The target here is ribosome-binding factor A from an unclassified Helicobacter, a small protein that helps mature the small ribosomal subunit; the sequence used may be a single domain of it. The binder is an antibody Fv, with H: marking heavy-chain residues and L: light-chain residues. Residues without a prefix belong to the target. Numbering simply runs along each chain as shown.

Target sequence: MNIKILKTQSILQEALQEALYMLDDTRLNTLNITRVKCSNGKEFAKVYLDPAPIQKEKKEAILKMLKKANNTIRQYLQTSLSWYKTPQLSYEFDNSLENINKLESIFKQIKQKQENKGENRNKK

Starting design: VH: EVQLVQSGAEVKKPGASVKVSCKASGFRSTKYFIHWVRQRPGQGLEWIGWIFTGNGKTMFDPKFQGKARITVDASISTAYLELSRLRSDDTAVYYCSRGTTKYWGQGTLVTVSS VL: AVVMTQTPLSLPVTLGQPASISCKSSQSHVEDDGNVERNWFQQRPGQSPKRLIYLVDNLDSGVPDRFSGSGSGTDFTLKISRVEAEDLGVYYCWQLRGNTATFGQGTKLEIK

Predicted starting complex, target first:
């Protein structure tokens, strides 16, 4: 794991979150970035967004709006970071939190079944 | 409440300089772009340039390069447009605008006459 | 340097009728919409400009839904489905390409 890439990703995440706060559209300026993945050469960065506060049917519209706002967001990055070149951006919602919630639900169901099974064993 | 409030009207003679202020209030972001825009009597809107308040970086339309200077005092959330070597055709209303051009100041009339 | 051409420059209308204003960018070789931001502004006499539409087709809050925007590439359009007296004034298209912005010349919407 490259320490320079990890530092770049942290810097990008902070600057991108500030760029989103600067936008005037409440569908965009309330988004929260969970993580940023940057290519080794800083040519590309994928921006992951917290899906929890967003209705499923609105997610695609938000991603389309972020593409339309790309110039403003990249202008902020370029100006704020004073980098010669900023990465091209892509956005997606972070499924990591959803997957964790699914696992917790499954574990809760397994625990409940085990407790019920133990109670039935005492009856036999 | 969000506002951009500009300084009052100015009357100047040819050759003088003028400095117009634009104070931002009610905004949650402290790092943003301020645009300056000119409108001469009976004419359309002309973009002059912008300043980024986070580091003072500027960009100008080429026709204003060397004529206009844009600065910011972040401690009082105020941006400035300074115009030098004024001519009569610099008579105009000057506007500031913030962010993605959602918010506009009320305009400052600068009159240049002998 | 980018030139933004609005047509028409003067648009006489009858109240209650539709109006359409076109804006064209002089860009010849770049077709990446992600590097360009496009807005529409209204300016009533004696007032500051007011943003009506941002990101090509999104209405600002408080703007009547008789206004709409559309377009792609170098061409974009503002439409008013039924003109009302309060709509009279001058309309400007706007483009932010990278770090530089440009206004169109303006279109004066006036009573026929």
């Amino acid at each position: 794991m490259n320490i320079k890439i990890l530092k770049t990703q942290s810097i990008l995440q902070e600057a991108l979150q500030e760029a989103l706060y600067m936008l005037d559209d409440t569908r965009l300026n309330t988004l929260n970035i969970t993580r940023v993945k940057c290519s080794n050469g800083k040519e590309f960065a994928k921006v992951y967004l917290d899906p929890a506060p967003i209705q499923k049917e609105k997610k695609e519209a938000i991603l389309k709006m972020l593409k339309k706002a790309n110039n403003t967001i990249r202008q902020y990055l370029q100006t704020s970071l004073s980098w010669y070149k900023t990465p091209q951006l892509s956005y997606e919602f972070d499924n990591s939190l959803e997957n964790i919630n699914k696992l917790e639900s499954i574990f809760k169901q397994i625990k409940q079944k085990q407790e019920n099974k133990g109670e039935n064993r005492n009856k036999k | 409440e969000v506002q951009l409030v500009q300084s009052g009207a100015e009357v100047k003679k040819p050759g003088a300089s003028v400095k117009v202020s634009c104070k931002a209030s009610g905004f949650r972001s402290t790092k943003y772009f301020i645009h300056w825009v000119r409108q001469r009597p009976g004419q359309g809107l002309e973009w002059i340039g912008w300043i980024f308040t986070g580091n003072g970086k500027t960009m100008f339309d080429p026709k204003f390069q060397g004529k206009a200077r844009i600065t910011v005092d972040a401690s009082i959330s105020t941006a400035y447009l300074e115009l030098s070597r004024l001519r009569s055709d610099d008579t105009a209303v000057y506007y500031c605008s913030r962010g993605t051009t959602k918010y506009w100041g009320q305009g400052t009339l600068v009159t240049v006459s002998s | 340097a980018v030139v933004m051409t609005q047509t028409p420059l003067s648009l006489p209308v009858t109240l209650g009728q539709p109006a359409s204003i076109s804006c064209k960018s002089s860009q010849s070789h770049v077709e990446d919409d992600g590097n360009v931001e496009r807005n529409w502004f209204q300016q009533r006499p004696g007032q500051s400009p007011k943003r009506l539409i941002y990101l090509v087709d999104n209405l600002d809050s408080g703007v009547p839904d008789r206004f709409s925007g559309s377009g792609s590439g170098t061409d974009f359009t503002l439409k008013i489905s039924r003109v009302e007296a309060e709509d009279l004034g001058v309309y400007y298209c706007w483009q932010l390409r990278g770090n530089t912005a440009t206004f169109g010349q303006g279109t004066k919407l006036e009573i026929k």

The heavy chain sits over a helical face of the target. H:Phe33 packs against Met22, Gln75, Tyr76 and Thr79, H:Phe52 covers Tyr76, Thr79 and Ser80, and H:Trp50 and H:Lys57 also lean on Thr79. H:Asn55 hydrogen-bonds to the backbone of Thr79, H:Lys31 pairs with Glu18, and H:Thr100 bonds to Asp24. The light chain covers the neighboring stretch: L:Asp57 forms a salt bridge with Lys68, L:Leu55 packs on Lys68 and Ala69, and L:Tyr54 reaches Asp25 and Arg27. Nothing here was measured in a lab: the structures and the binding outcomes are all computed.

The first round tries H:K102R. H:Lys102 lies in CDR-H3 and packs on the target's Asp24. Computed binding stays about level, so the starting design remains the working design. H:Arg102 still packs on Asp24 and adds a hydrogen bond to its backbone. Both side chains are long and positively charged, which probably makes them near equivalents beside an acidic residue.

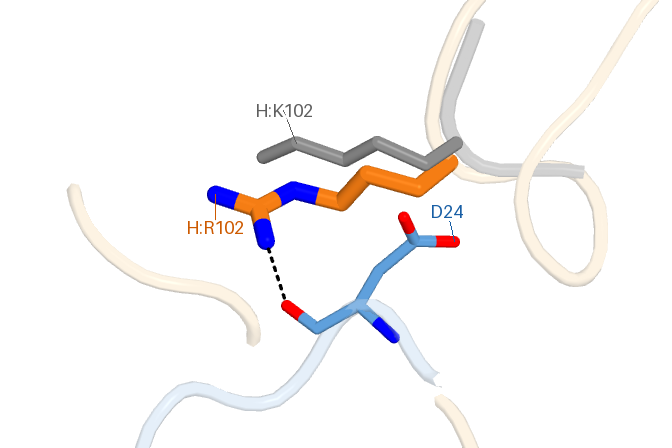
Close-up of H:K102R with the target's Asp24; the old side chain is gray, the new one orange and target residues blue. Only one of the repeated predictions is pictured each time, with dashes for its possible hydrogen bonds; the text follows the consensus of the predictions, so the two can differ.

Next comes H:N55Y, in CDR-H2. H:Asn55 is the small polar residue whose side chain hydrogen-bonds to the backbone of Thr79. With tyrosine there, the modelled interaction gets much weaker, and the swap is dropped. The model can't place H:Tyr55 reliably, so its contacts say little. A plausible reading is that the bulky ring doesn't fit where a compact amide did.

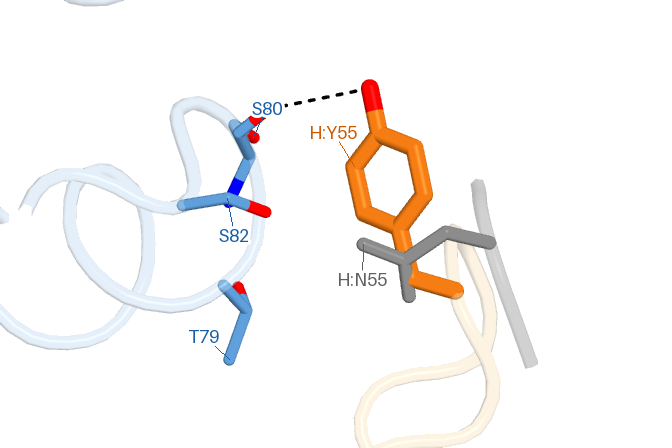
Close-up of H:N55Y, drawn with the target's Thr79, Ser80 and Ser82.

Two positions along the same loop, H:K57N shortens a lysine that packs on Thr79. This round is predicted to weaken binding severely, and the working design keeps H:Lys57. Oddly, H:Asn57 gains a hydrogen bond to the backbone of Thr79 while losing the packing. The lost packing may matter more than the new polar contact, though the contacts alone don't fully account for so large a drop.

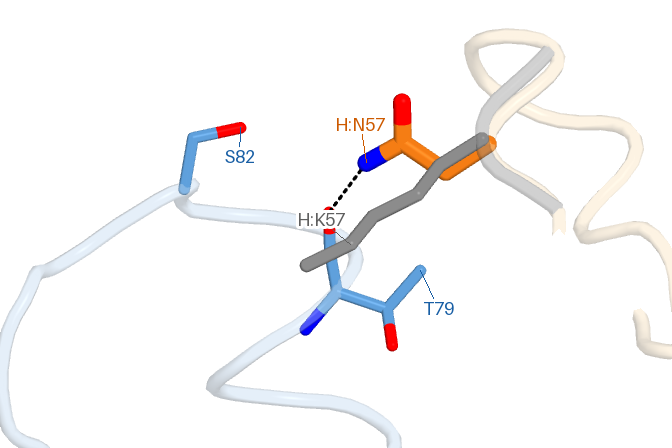
Close-up of H:K57N, drawn with the target's Thr79 and Ser82.

The following round pairs two swaps, H:Y103H/L:G34R. H:Tyr103, in CDR-H3, only grazes Asp24, while L:Gly34, in CDR-L1, makes a backbone hydrogen bond to Asn70. The pair leaves predicted binding essentially unchanged, so neither is carried forward. H:His103 has no steady contact. L:Arg34 keeps the bond to Asn70, adds a backbone-to-backbone one with Asn71, and packs on Lys67 and Asn70. Placing arginine against a lysine of like charge may offset those gains, but the two swaps can't be separated.

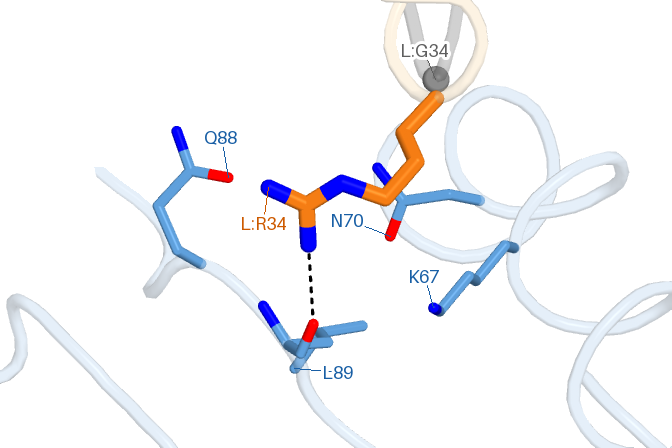
Close-up of L:G34R, drawn with the target's Lys67, Asn70, Gln88 and Leu89.

Another pair follows, L:G34D/L:N58I. L:Gly34 has the backbone bond to Asn70 just described, and L:Asn58, in CDR-L2, hydrogen-bonds to Arg27. Together they are predicted to strengthen binding, and both enter the working design. L:Asp34 touches Asn71 only lightly, while L:Ile58 gives up the polar bond and packs on Met65 and Lys68. Greasy contact with Met65 is a likely contributor, but this round can't say which swap earns the gain. Elsewhere, H:Arg28 and H:Ser29 now pack on Tyr21, H:Lys31 gains a backbone hydrogen bond to Tyr76, and L:Tyr54 loses its bond to Arg27.

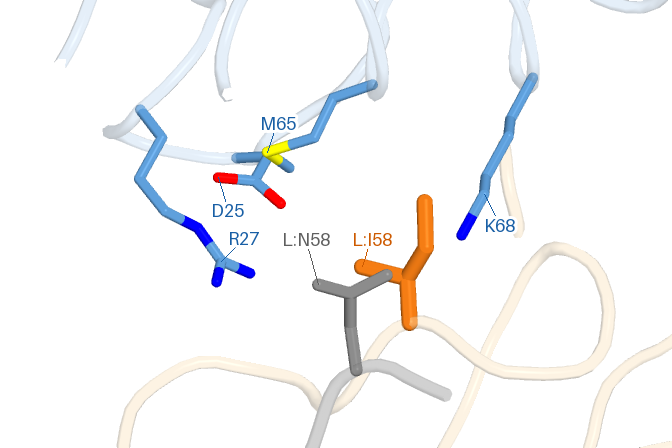
Close-up of L:N58I, drawn with the target's Asp25, Arg27, Met65 and Lys68.

H:S29W now goes into CDR-H1, where H:Ser29 packs modestly on Tyr21. Computed binding goes up, and H:Trp29 joins the working design. The new side chain packs on Glu18, Tyr21 and Met22 and hydrogen-bonds to Tyr76. A large aromatic probably suits this spot because it covers far more of the helix than serine can. Around it, H:Lys31 trades its backbone bond to Tyr76 for packing on that residue, H:Thr100 packs on Asp24, and L:Asn35 bonds to Asn70.

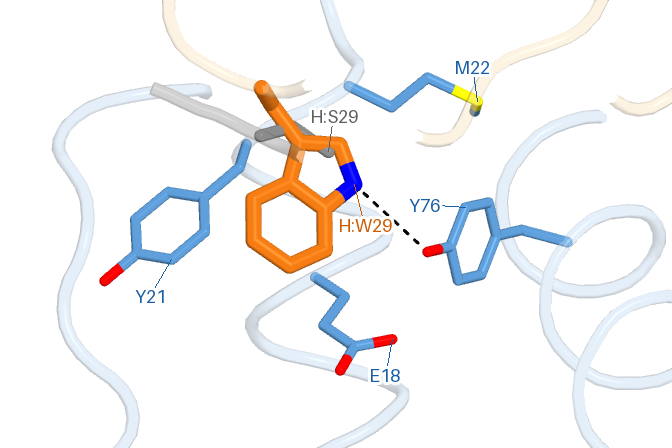
Close-up of H:S29W, drawn with the target's Glu18, Tyr21, Met22 and Tyr76.

H:F33L tests the middle of the heavy-chain contact, where H:Phe33 packs on Met22, Gln75, Tyr76 and Thr79. The swap is predicted to diminish binding by a wide margin, and the phenylalanine stays. H:Leu33 packs only on Gln75. Leucine is smaller and has no ring, so it likely leaves much of this surface uncovered. Nearby contacts go too: H:Lys31 with Tyr76, H:Tyr32 with Met22, and the hydrogen bond from H:Arg98 to the backbone of Met22.

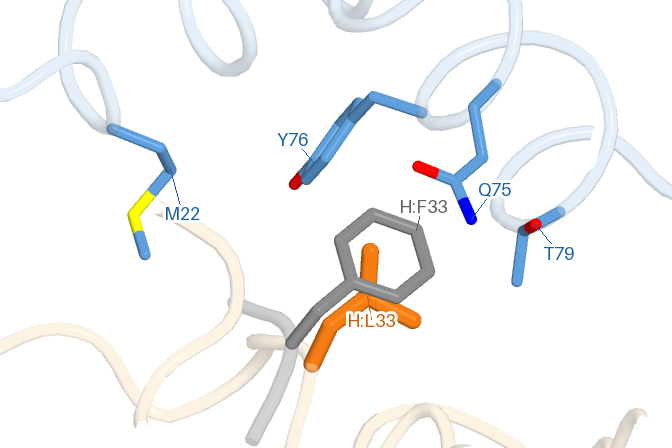
Close-up of H:F33L, drawn with the target's Met22, Gln75, Tyr76 and Thr79.

The same position then gets a larger aromatic, H:F33W, in place of the same four-residue packing. Here the modelled interaction gets weaker, plainly but less drastically than with leucine, and the working design doesn't change. H:Trp33 keeps Met22, Gln75 and Tyr76 but loses Thr79. Its extra size probably upsets a close fit, since H:Lys31, H:Tyr32 and L:Asn35 each lose a contact as well. A new backbone bond from L:Gly98 to Gln75 doesn't make up for it.

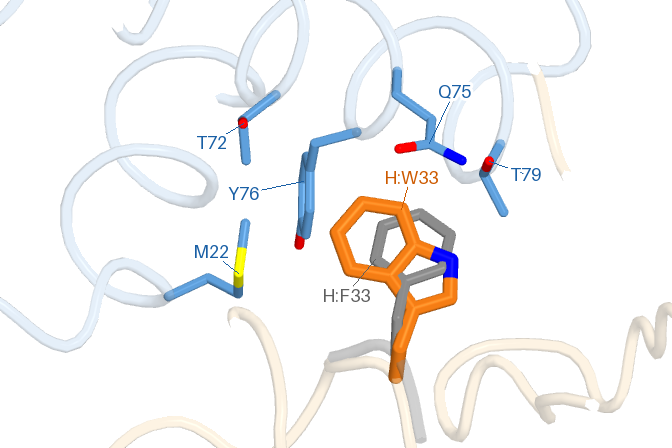
Close-up of H:F33W, drawn with the target's Met22, Thr72, Gln75, Tyr76 and Thr79.

H:R28V/L:G98R changes one residue in each chain. H:Arg28 has no steady contact in the current working design, whereas L:Gly98, in CDR-L3, makes a backbone hydrogen bond to Asn71. Predicted binding falls, and both swaps are left behind. H:Val28 is as idle as the arginine was, and L:Arg98 makes no steady contact, so the bond to Asn71 is gone. That loss is a reasonable suspect, given how much bulk arginine adds to a glycine position, but the pair was never split. H:Lys31 also stops packing on Tyr76, while L:Asn35 packs on Asn70.

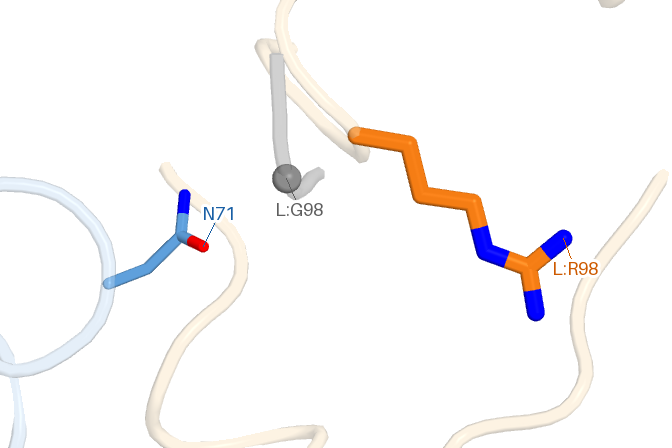
Close-up of L:G98R, drawn with the target's Asn71.

With H:F52L, attention returns to CDR-H2, where H:Phe52 packs on Tyr76, Thr79 and Ser80. The result is a near tie, so phenylalanine is retained. H:Leu52 packs on the same three residues, which suggests that this spot needs greasy bulk more than a ring. The side effects are instructive: the three neighboring contacts lost with H:F33L vanish here too, yet binding holds in the prediction. The damage in that earlier round therefore probably owes more to H:Phe33's own packing.

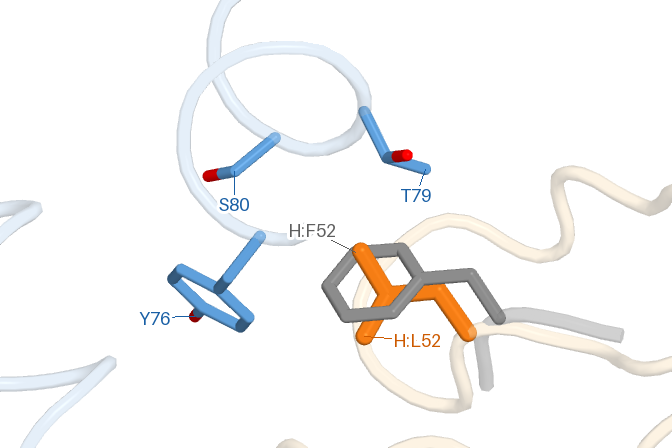
Close-up of H:F52L, drawn with the target's Tyr76, Thr79 and Ser80.

H:R28Y revisits the CDR-H1 residue that has no steady contact with the target. Computed binding barely moves, and H:Arg28 remains in place. H:Tyr28 finds no steady partner either, which fits the flat result. The one recorded loss is the hydrogen bond between L:Asn35 and Asn70.

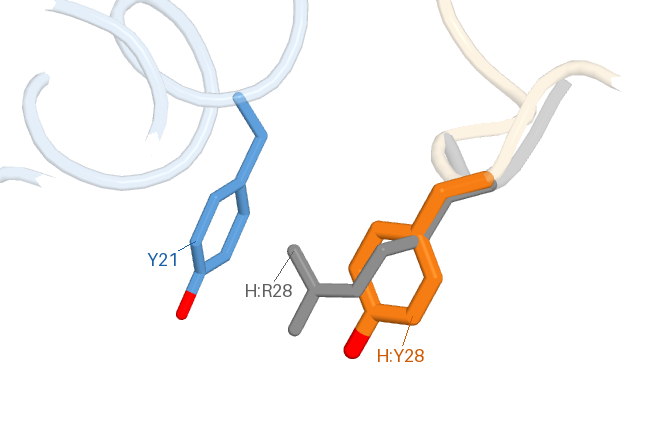
Close-up of H:R28Y, drawn with the target's Tyr21.

L:D34L asks what the aspartate at this light-chain position contributes. In the working design, L:Asp34 packs on Lys67 and forms a salt bridge with it. Removing the charge makes little difference to predicted binding, so the aspartate stays by default. L:Leu34 merely brushes Asn71, and H:Lys31, H:Tyr32 and H:Phe33 each lose a contact. The salt bridge with Lys67 may be worth little here, as charge pairs at exposed surfaces often are.

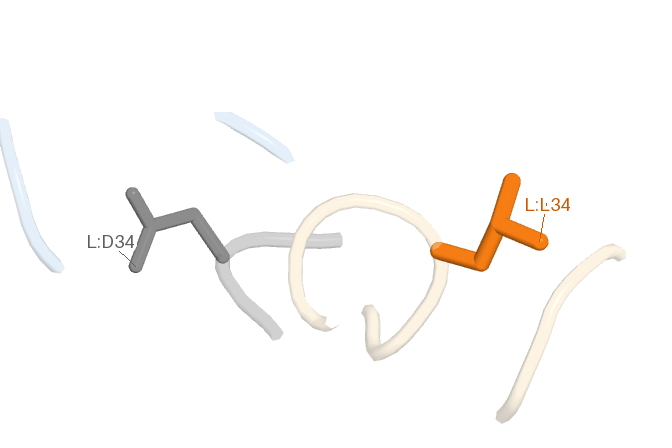
Close-up of L:D34L, with the old binder laid onto the new pose; no target residue is close enough to be drawn.

H:T100K goes into CDR-H3, where H:Thr100 packs on Leu23 and Asp24 and hydrogen-bonds to Asp24. The swap is predicted to cost a great deal of binding, and threonine is kept. One might expect lysine to pair with the acidic Asp24, but H:Lys100 instead packs on Thr72 and bonds to Gln75. The long side chain probably can't use the small space that threonine fills. H:Arg98 also loses its bond to the backbone of Met22, and L:Asp34 its packing on Lys67.

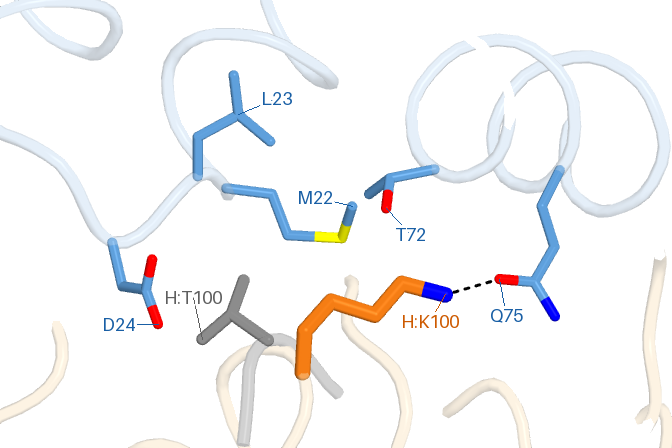
Close-up of H:T100K, drawn with the target's Met22, Leu23, Asp24, Thr72 and Gln75.

H:R98H replaces a residue that looks busy: H:Arg98 hydrogen-bonds to the backbone of Met22, packs on Asp24 and forms a salt bridge with it. Despite that, the swap is predicted to boost binding, and H:His98 is carried forward. Histidine itself only grazes Met22. L:Arg51 picks up a salt bridge with Asp24, which may replace the lost charge pairing, and L:Leu55 gains a backbone bond to Lys68. Against that, L:Asp60 sits near Asp24 with like charge, and H:Tyr103, L:Asn35 and L:Tyr54 each lose a contact. The contacts don't clearly explain the gain.

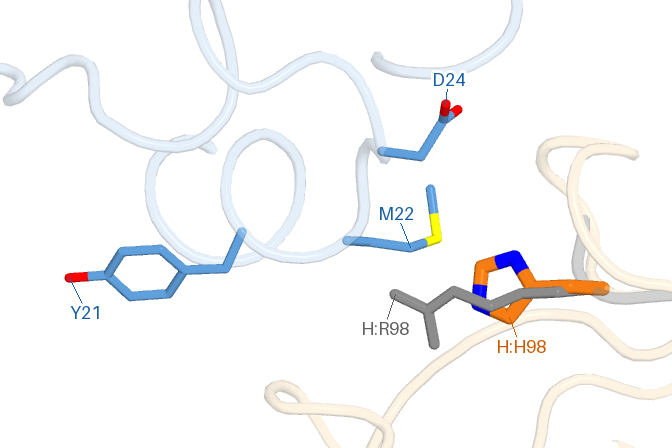
Close-up of H:R98H, drawn with the target's Tyr21, Met22 and Asp24.

H:K57T returns to the CDR-H2 lysine, which now packs on Thr79 and hydrogen-bonds to Ser82. Predicted binding comes out about even, and H:Lys57 stays. H:Thr57 loses the bond to Ser82 but still packs on Thr79. Set beside H:K57N, which lost that packing and fared far worse, this suggests that the packing matters more than the polar bonds.

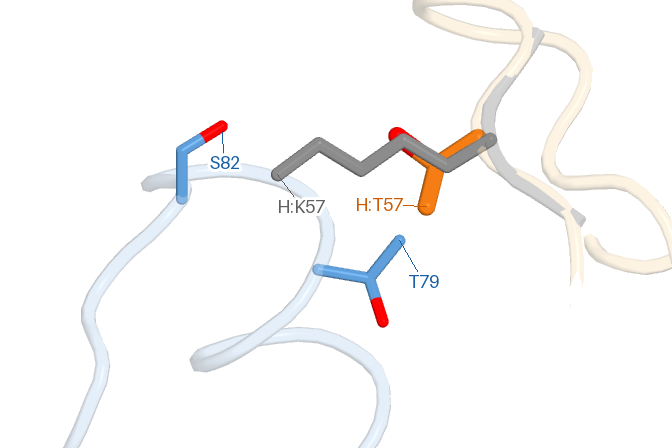
Close-up of H:K57T, drawn with the target's Thr79 and Ser82.

L:D34Y/L:Y54D changes two light-chain residues at once. L:Asp34 packs on Lys67 and Asn70 and has backbone hydrogen bonds to Asn70 and Asn71; L:Tyr54 packs on and bonds to Asp25. The modelled interaction becomes far weaker, and the pair is rejected. L:Tyr34 is hardly idle, bonding to Asn70 and the backbone of Leu89 and packing on Asn70, Arg74 and Gln88. L:Asp54, though, loses Asp25 and sits near Asp24, so repulsion between like charges may be part of the cost. The pair doesn't show how the blame divides.

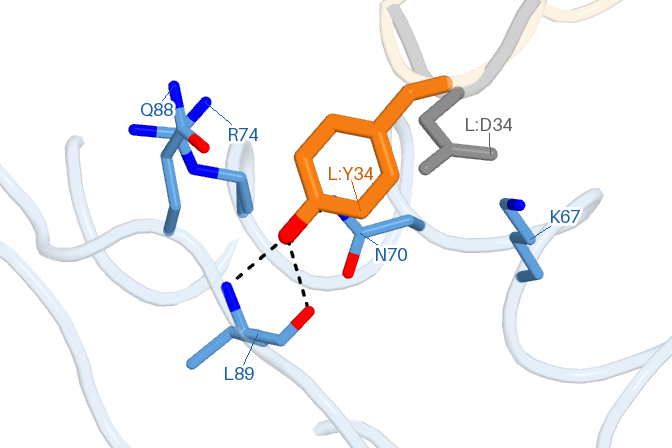
Close-up of L:D34Y, drawn with the target's Lys67, Asn70, Arg74, Gln88 and Leu89.

The best design overall is therefore the one carrying L:G34D, L:N58I, H:S29W and H:R98H, and its computed binding is far better than the starting design's.

Final design: VH: EVQLVQSGAEVKKPGASVKVSCKASGFRWTKYFIHWVRQRPGQGLEWIGWIFTGNGKTMFDPKFQGKARITVDASISTAYLELSRLRSDDTAVYYCSHGTTKYWGQGTLVTVSS VL: AVVMTQTPLSLPVTLGQPASISCKSSQSHVEDDDNVERNWFQQRPGQSPKRLIYLVDILDSGVPDRFSGSGSGTDFTLKISRVEAEDLGVYYCWQLRGNTATFGQGTKLEIK

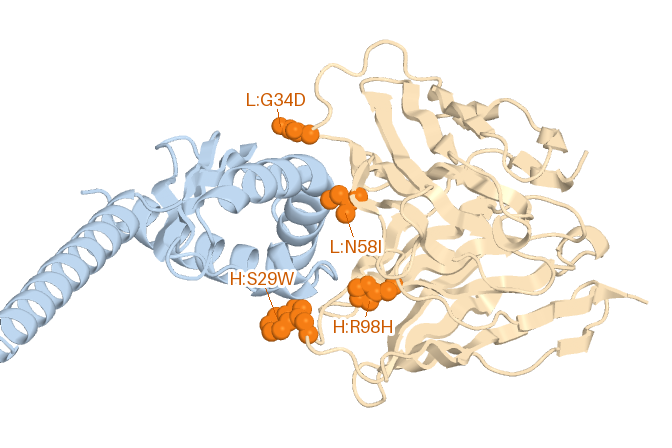
The whole final complex, with the target pale blue, the binder pale orange, and the side chains that differ from the start shown as orange spheres.

What does this target want from a binder? Above all, the predictions favor an aromatic, greasy heavy-chain surface over the helical face formed by Met22, Gln75, Tyr76 and Thr79. Phenylalanine at H:33 is the clearest case, as leucine covers too little and tryptophan also does worse. Tryptophan at H:29 extends that surface over Glu18, Tyr21 and Met22. H:52 is more tolerant, provided it stays greasy.

Around Thr79, the predictions favor a compact asparagine at H:55 rather than a bulky tyrosine, and at H:57 a side chain that keeps packing on Thr79, as lysine and threonine do and asparagine doesn't.

Near Asp24, the small threonine at H:100 is favored over lysine, while lysine and arginine serve about equally at H:102. Positive charge isn't a universal answer to this acidic residue, since histidine beats arginine at H:98 even though a direct salt bridge is lost.

On the light chain, isoleucine at L:58 is a promising partner for Met65, though it was only tested alongside L:G34D. L:34 looks tolerant of aspartate and leucine, while its tyrosine result is clouded by L:Y54D. Keeping L:Tyr54 against Asp25 and glycine at L:98 is the cautious choice, as both were changed only in pairs that did worse. What the predictions warn against most is trading snug packing for a new polar contact, or forcing bulk into a spot that a small residue already fits.